The target was a CDI immunity protein domain-containing protein from Clostridiaceae.

Target sequence: MFEDLFDELARKYSEDFNWSFIPYTNKYFIEEAKREIKEGHPLYGEIMYSTIKCDSNDDVMYVISEERYVIIHLTYSKNIDNSYPHFILLPNVEEALIYIENKYLKEYM

Starting binder sequence: NEENDDDRSEEIRELLEQVEEAIKEVELYRDNGNGDVYVEAEGEEDFYELRDALEKLKKSRGDDRFEYFIVLRFIMREIRKFLARLLRQ

Predicted starting complex, target first:
Amino acid sequence: MFEDLFDELARKYSEDFNWSFIPYTNKYFIEEAKREIKEGHPLYGEIMYSTIKCDSNDDVMYVISEERYVIIHLTYSKNIDNSYPHFILLPNVEEALIYIENKYLKEYM
Amino acid sequence: NEENDDDRSEEIRELLEQVEEAIKEVELYRDNGNGDVYVEAEGEEDFYELRDALEKLKKSRGDDRFEYFIVLRFIMREIRKFLARLLRQ
Repeated sequence: MFEDLFDELARKYSEDFNWSFIPYTNKYFIEEAKREIKEGHPLYGEIMYSTIKCDSNDDVMYVISEERYVIIHLTYSKNIDNSYPHFILLPNVEEALIYIENKYLKEYM
Repeated sequence: NEENDDDRSEEIRELLEQVEEAIKEVELYRDNGNGDVYVEAEGEEDFYELRDALEKLKKSRGDDRFEYFIVLRFIMREIRKFLARLLRQ
């Protein structure tokens, strides 16, 4: 469902769309999120699967166990407090797709 | 169970059938004498990993129906892409 709707959205903007699928066999972004999210962080202990990444920054979208979505701004650094990494919770597929479309339009307007 | 009102459960069953049919089609393509083309196709190693992931998922599917559904959707998308590449060759 999300995957088909994302493919439609990406086709709407053709090759210029700046979000792309992360293959299931690529666990890199899942492992990086686990490394950055320490005890005390709101996402600590969440089971997350990486789905799409932004090609122009370090944002990665994950689907979580209740079919909610989260965009995490990965830091790739040692985080000194539990407010990092920053993230945006998206409560359903529609909000997730609206967010990434609006993000793209802001960057290319 | 067909008497279950859970639309998600029905979607999961349908998706699993589609994934298994797609895997079978890749394996039939190879078995029909296309072994060299199959081995050289981009994504061969990913196909084996996806097949293994499916078997692992089937063993764990009683624990979290959301997780099961999400992972099946990812596997299906990747296998469809691999099959499309094979059939273009």

All structures and binding outcomes described here came from computation, and none was measured.

## Mutant 1: R77->H

What R77->H produced was tighter predicted binding. The starting design had no dependable placement on the target. In the mutant, H77, on the binder's fourth helix, lay against target E3, D4, D7 and F21 and hydrogen-bonded to the backbone of E3. A compact ring that can both pack and hydrogen-bond may have suited this acidic, partly aromatic patch better than a long, flexible arginine. This mutant became the template, the design on which further edits were made.

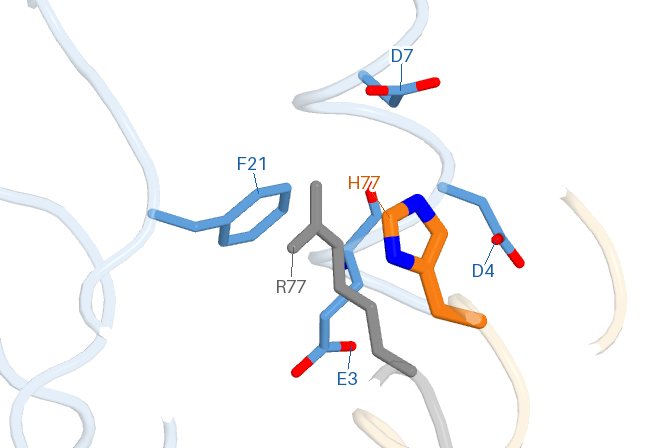
R77->H near target E3, D4, D7 and F21, with the old side chain gray, the new one orange and target residues blue. These views use one predicted model apiece and draw its polar contacts as dashes; the text counts only contacts that most of the models share.

## Mutant 2: R8->N, H77->I

Tested together, R8->N and H77->I came out far behind the template in predicted binding, with no reliable pose. R8, on the first helix, had only grazed target E67. Isoleucine could not supply H77's hydrogen bond and put hydrocarbon beside acidic groups, making it the likelier cause, though the edits were not separated. Both were dropped.

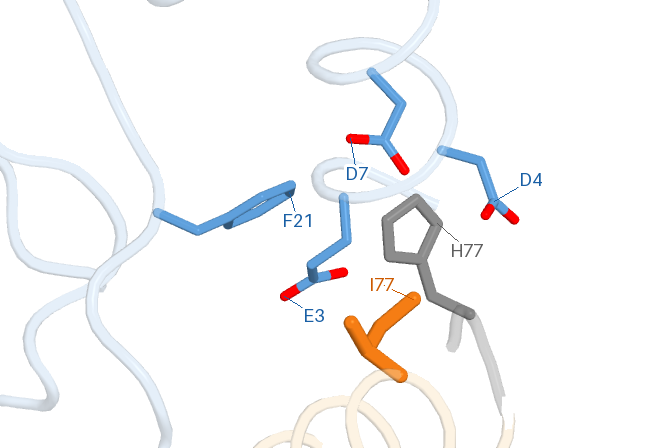
H77->I with target E3, D4, D7 and F21.

## Mutant 3: A53->L

When A53->L was applied, modelled binding strengthened. Position 53, on the third helix, only brushed target Y24 with either side chain, so the effect may have been indirect. Binder E67 exchanged a salt bridge with target K27 for a hydrogen bond to Y24, and binder F74 gained packing on target P23. Binder F66 and M76 lost contact with target I47 and M1, respectively. The mutant became the template.

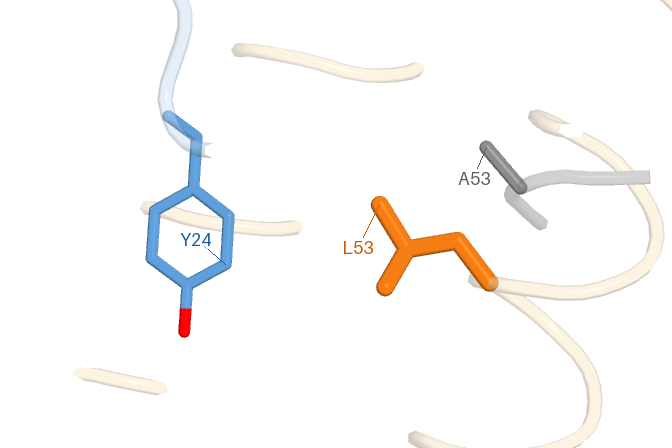
A53->L beside target Y24.

## Mutant 4: S9->E, K56->A

Versus the template, the S9->E, K56->A mutant was predicted to bind about equally well. Neither position, on the first and third helices, held a steady target contact before or after. Binder M76 regained target M1, while binder R73 lost a hydrogen bond to target Y69. The template was unchanged.

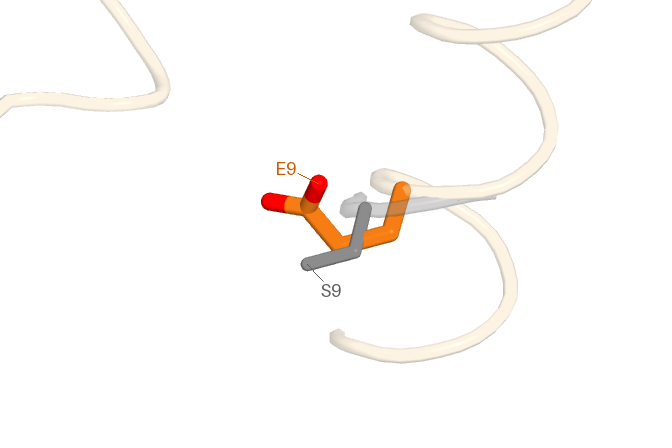
S9->E, with no target residue close enough to draw.

## Mutant 5: F66->H, I70->N

F66->H with I70->N produced much weaker predicted binding, and the binder no longer docked convincingly. On the fourth helix, F66 had packed against target Y49, V63, I64 and S65, and I70 against Y49 and V63. Making both polar probably spoiled a hydrophobic patch over the target's strands. Neither edit was kept.

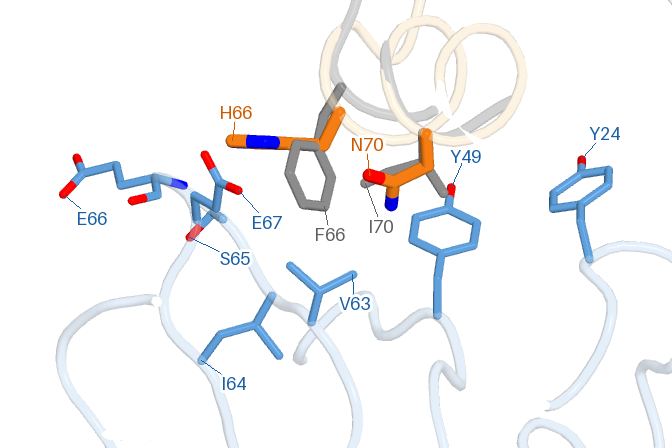
F66->H and I70->N laid onto the template's pose, with target Y24, Y49 and V63 through E67.

## Mutant 6: F74->Q

F74->Q fell behind the template in computed binding. The phenylalanine had rested on target P23 and Y24, whereas glutamine made only glancing contact with E3, Y24 and S50. Binder L53 gained packing on Y24, but binder E67 lost its hydrogen bond there and I70 lost target Y49. In this background, glutamine apparently offered too little to replace the ring. The edit was dropped.

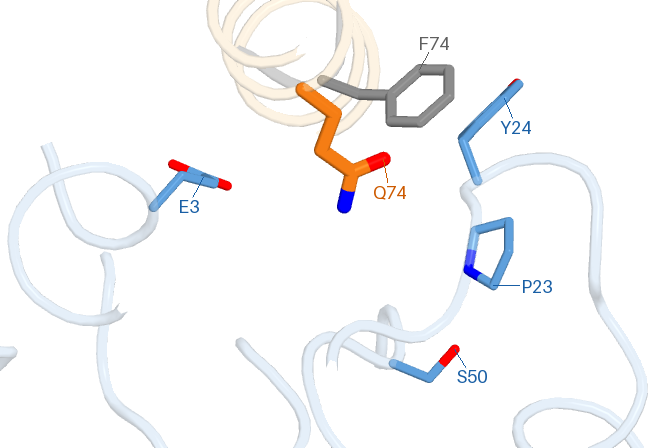
F74->Q with target E3, P23, Y24 and S50.

## Mutant 7: E78->D

With E78->D applied, predicted binding weakened. Neither side chain touched the target steadily, so direct contacts did not explain this. Elsewhere, binder F66 lost target Y49, F74 lost P23, and binder E67 reverted from target Y24 to K27, while binder V71 gained Y49. The template stayed.

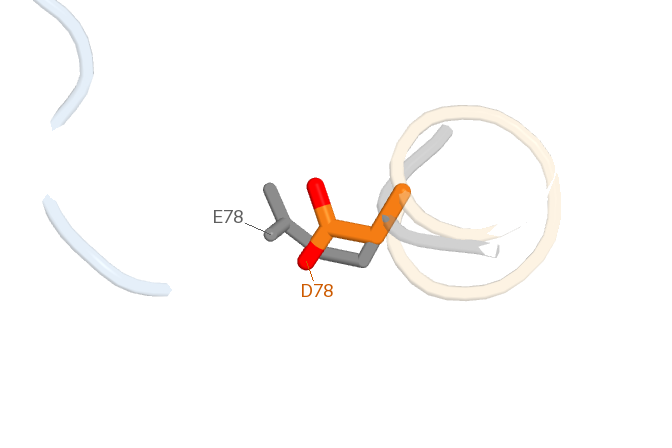
E78->D, with no target residue within drawing range.

## Mutant 8: Y68->R, F74->M, E78->D, K81->S

Versus the template, the mutant carrying Y68->R, F74->M, E78->D and K81->S was the stronger predicted binder. The pose shifted. M74 packed on target Y24 and Y49, and D78 took over the P23 and Y24 contacts that F74 had made, adding a hydrogen bond to Y24's backbone. Positions 68 and 81 stayed off the interface.

On the third helix, D46 and L50 reached target T25 and L53 settled on Y24. Binder F66 lost target Y49 and V63, and binder E67 lost its bond to Y24. Since E78->D alone had been unfavorable, any benefit from it presumably depended on the accompanying edits. All four entered the template.

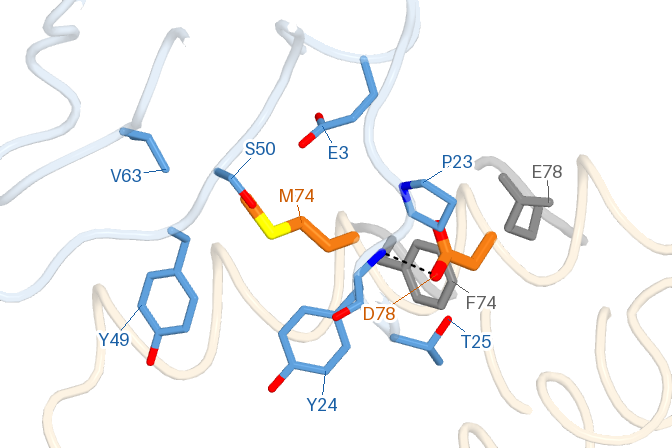
F74->M and E78->D with target E3, P23, Y24, T25, Y49, S50 and V63.

## Mutant 9: L53->Y, E67->D, H77->K, D78->S

What L53->Y, E67->D, H77->K and D78->S produced was far weaker modelled binding and no trustworthy pose. All four residues had been in contact: L53 with target Y24, binder E67 with Y49, H77 with E3, D7 and F21, and D78 with P23 and Y24. The last three had each made a hydrogen bond, which likely depended on side-chain reach and shape. No single edit could be blamed, and none was kept.

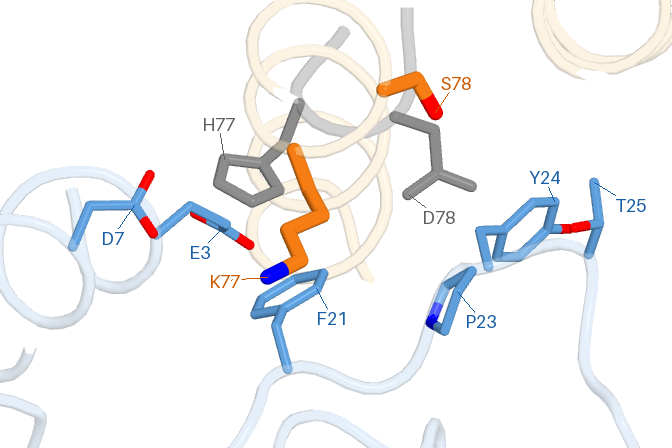
D78->S and H77->K laid onto the template's pose, with target E3, D7, F21, P23, Y24 and T25.

## Mutant 10: R73->L, D78->A

R73->L with D78->A came out far behind the template in predicted binding, leaving the binder's position unresolved. R73 had packed on target M1 and E3 and formed salt bridges with target E3 and E67. Leucine could not pair with those acids, and alanine could not make D78's hydrogen bond to the Y24 backbone. Either loss may have mattered. Both edits were discarded.

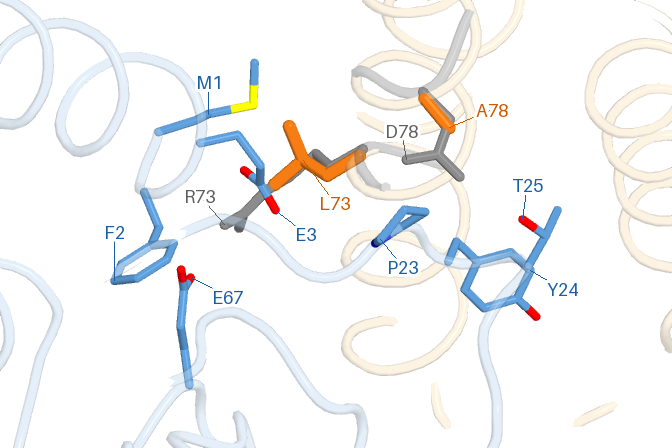
R73->L and D78->A laid onto the template's pose, with target M1, F2, E3, P23, Y24, T25 and E67.

## Mutant 11: R8->K, L87->E

When R8->K and L87->E were applied, computed binding strengthened. Neither position, on the first helix and near the end of the fourth, had steady target contact before or after. Binder D78 gained a hydrogen bond to the backbone of target T25, but the contacts did not show how these edits brought that about. Both were carried forward.

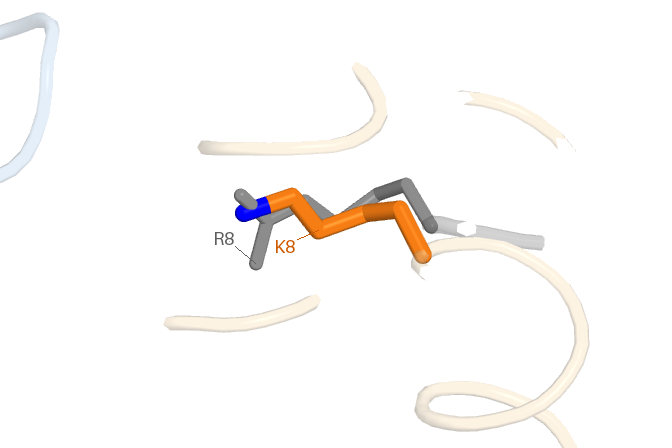
R8->K, with no target residue near enough to show.

## Mutant 12: R73->F, M74->W, I75->Y, H77->N

Versus the template, the R73->F, M74->W, I75->Y, H77->N mutant was predicted to bind far more weakly, with no credible docking. The edits removed R73's salt bridges and the H77 ring from target E3, D7 and F21. They also added bulk where M74 and I75 had met target Y24, possibly crowding it. The template was retained.

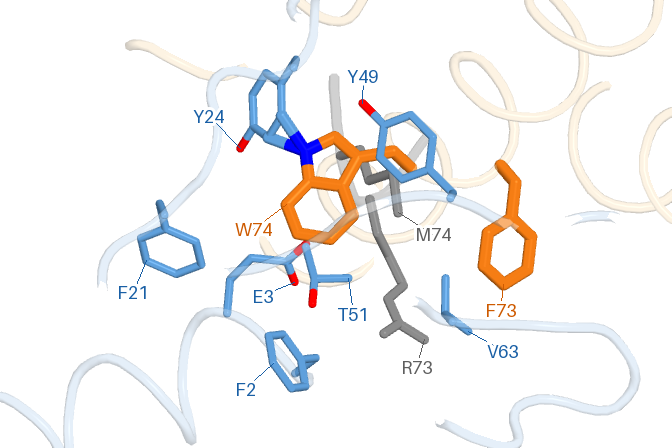
M74->W and R73->F with target F2, E3, F21, Y24, Y49, T51 and V63.

## Mutant 13: R73->F

R73->F alone produced much weaker predicted binding and again no reliable pose, so it was enough to account for the previous collapse. Phenylalanine might have replaced arginine's packing on target M1, but not its charge pairing with target E3 and E67. The positive charge therefore appeared important. The edit was dropped.

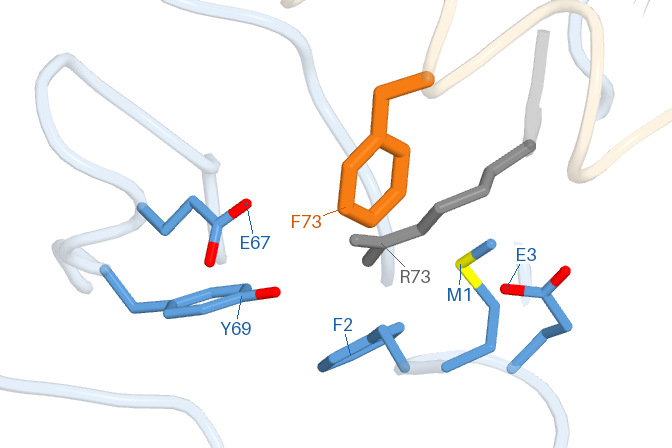
R73->F with target M1, F2, E3, E67 and Y69.

## Mutant 14: Y38->L, M74->Q

Y38->L with M74->Q came out ahead of the template in modelled binding. Position 38, on the second helix, made no steady target contact either way. Q74 kept methionine's packing on target Y24, gave up Y49, and hydrogen-bonded to the backbone of S50. Glutamine had been unfavorable here in mutant 6. The shifted pose, with D78 now covering target P23, may have let it fit, although Y38->L could also have contributed. Both edits joined the template.

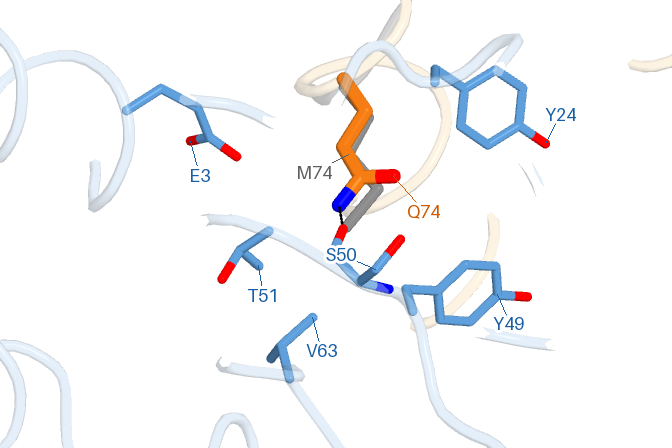
M74->Q with target E3, Y24, Y49, S50, T51 and V63.

## Mutant 15: F47->W, E49->F

When F47->W and E49->F were applied, predicted binding weakened sharply. On the third helix, position 49 lost its packing on target T25, while position 47 stayed out of contact. Binder F69 also lost target M1. These modest losses did not readily explain so large a fall; the bulkier residues may have disturbed the binder's own packing. Neither was kept.

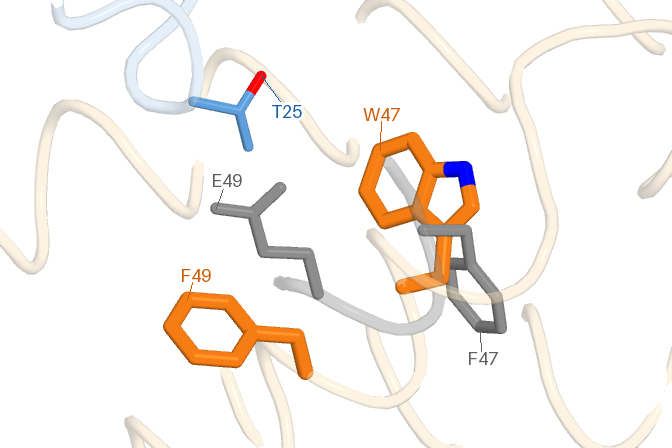
E49->F and F47->W with target T25.

## Mutant 16: F66->D, V71->P, R73->W, H77->N

Versus the template, the F66->D, V71->P, R73->W, H77->N mutant was by far the weaker predicted binder and found no settled pose. Aspartate put a negative charge where F66 had packed on target I64, S65 and E67. Proline risked bending the helix where V71 had met target Y24 and Y49. The R73 salt bridges and H77 ring were removed too. Any of these could have contributed, and all were discarded.

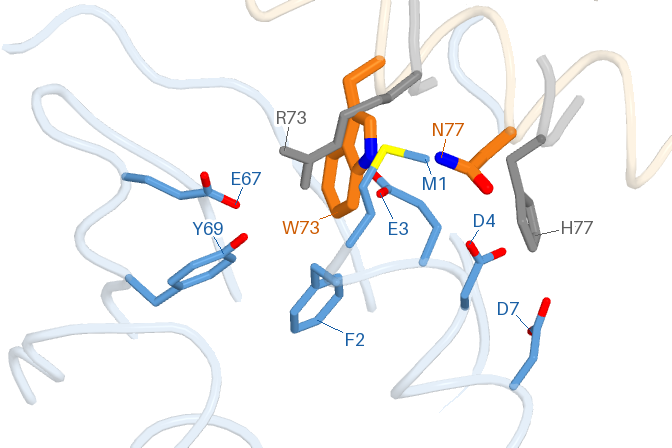
R73->W and H77->N laid onto the template's pose, with target M1, F2, E3, D4, D7, E67 and Y69.

## The best design and what the target favored

Mutant 14 was best overall, with a confidently modelled interface and far stronger predicted binding than the start. It carried R8->K, Y38->L, A53->L, Y68->R, F74->Q, R77->H, E78->D, K81->S and L87->E.

Final binder sequence: NEENDDDKSEEIRELLEQVEEAIKEVELYRDNGNGDVLVEAEGEEDFYELRDLLEKLKKSRGDDRFERFIVLRQIMHDIRSFLARLERQ

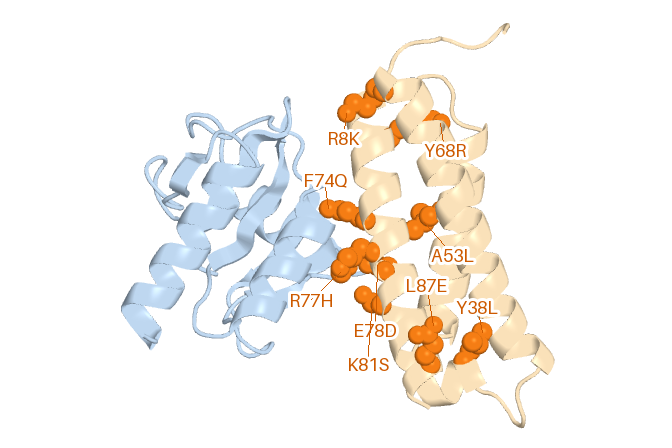
The final complex, with the target pale blue, the binder pale orange and side chains that differ from the start as orange spheres.

The predictions favored an interface carried by the binder's fourth helix. Facing the target's acidic residues, they favored arginine at 73, bridging target E3 and E67, and histidine at 77, packing on E3 and F21 and bonding to D7. These two had the clearest single-edit support. Binder R80 added a salt bridge to target D4 but was never varied.

Over the target's strands, the models favored hydrophobic binder F66 and I70, with binder E67 hydrogen-bonding to target Y49. Around the target's P23 to T25 loop, they favored nonpolar packing from binder L50, L53, V71 and I75, alongside D46 and E49. Binder Q74 and D78 supplied hydrogen bonds to the target backbone, but each was unfavorable alone in the earlier pose and appeared to depend on its neighbors.

The predictions argued against a hydrophobic residue at binder position 73. Less conclusively, because the edits came in groups, they also disfavored replacing H77, making 66 and 70 polar, putting proline in the fourth helix, and adding aromatic bulk at 47 and 49 or beside target Y24.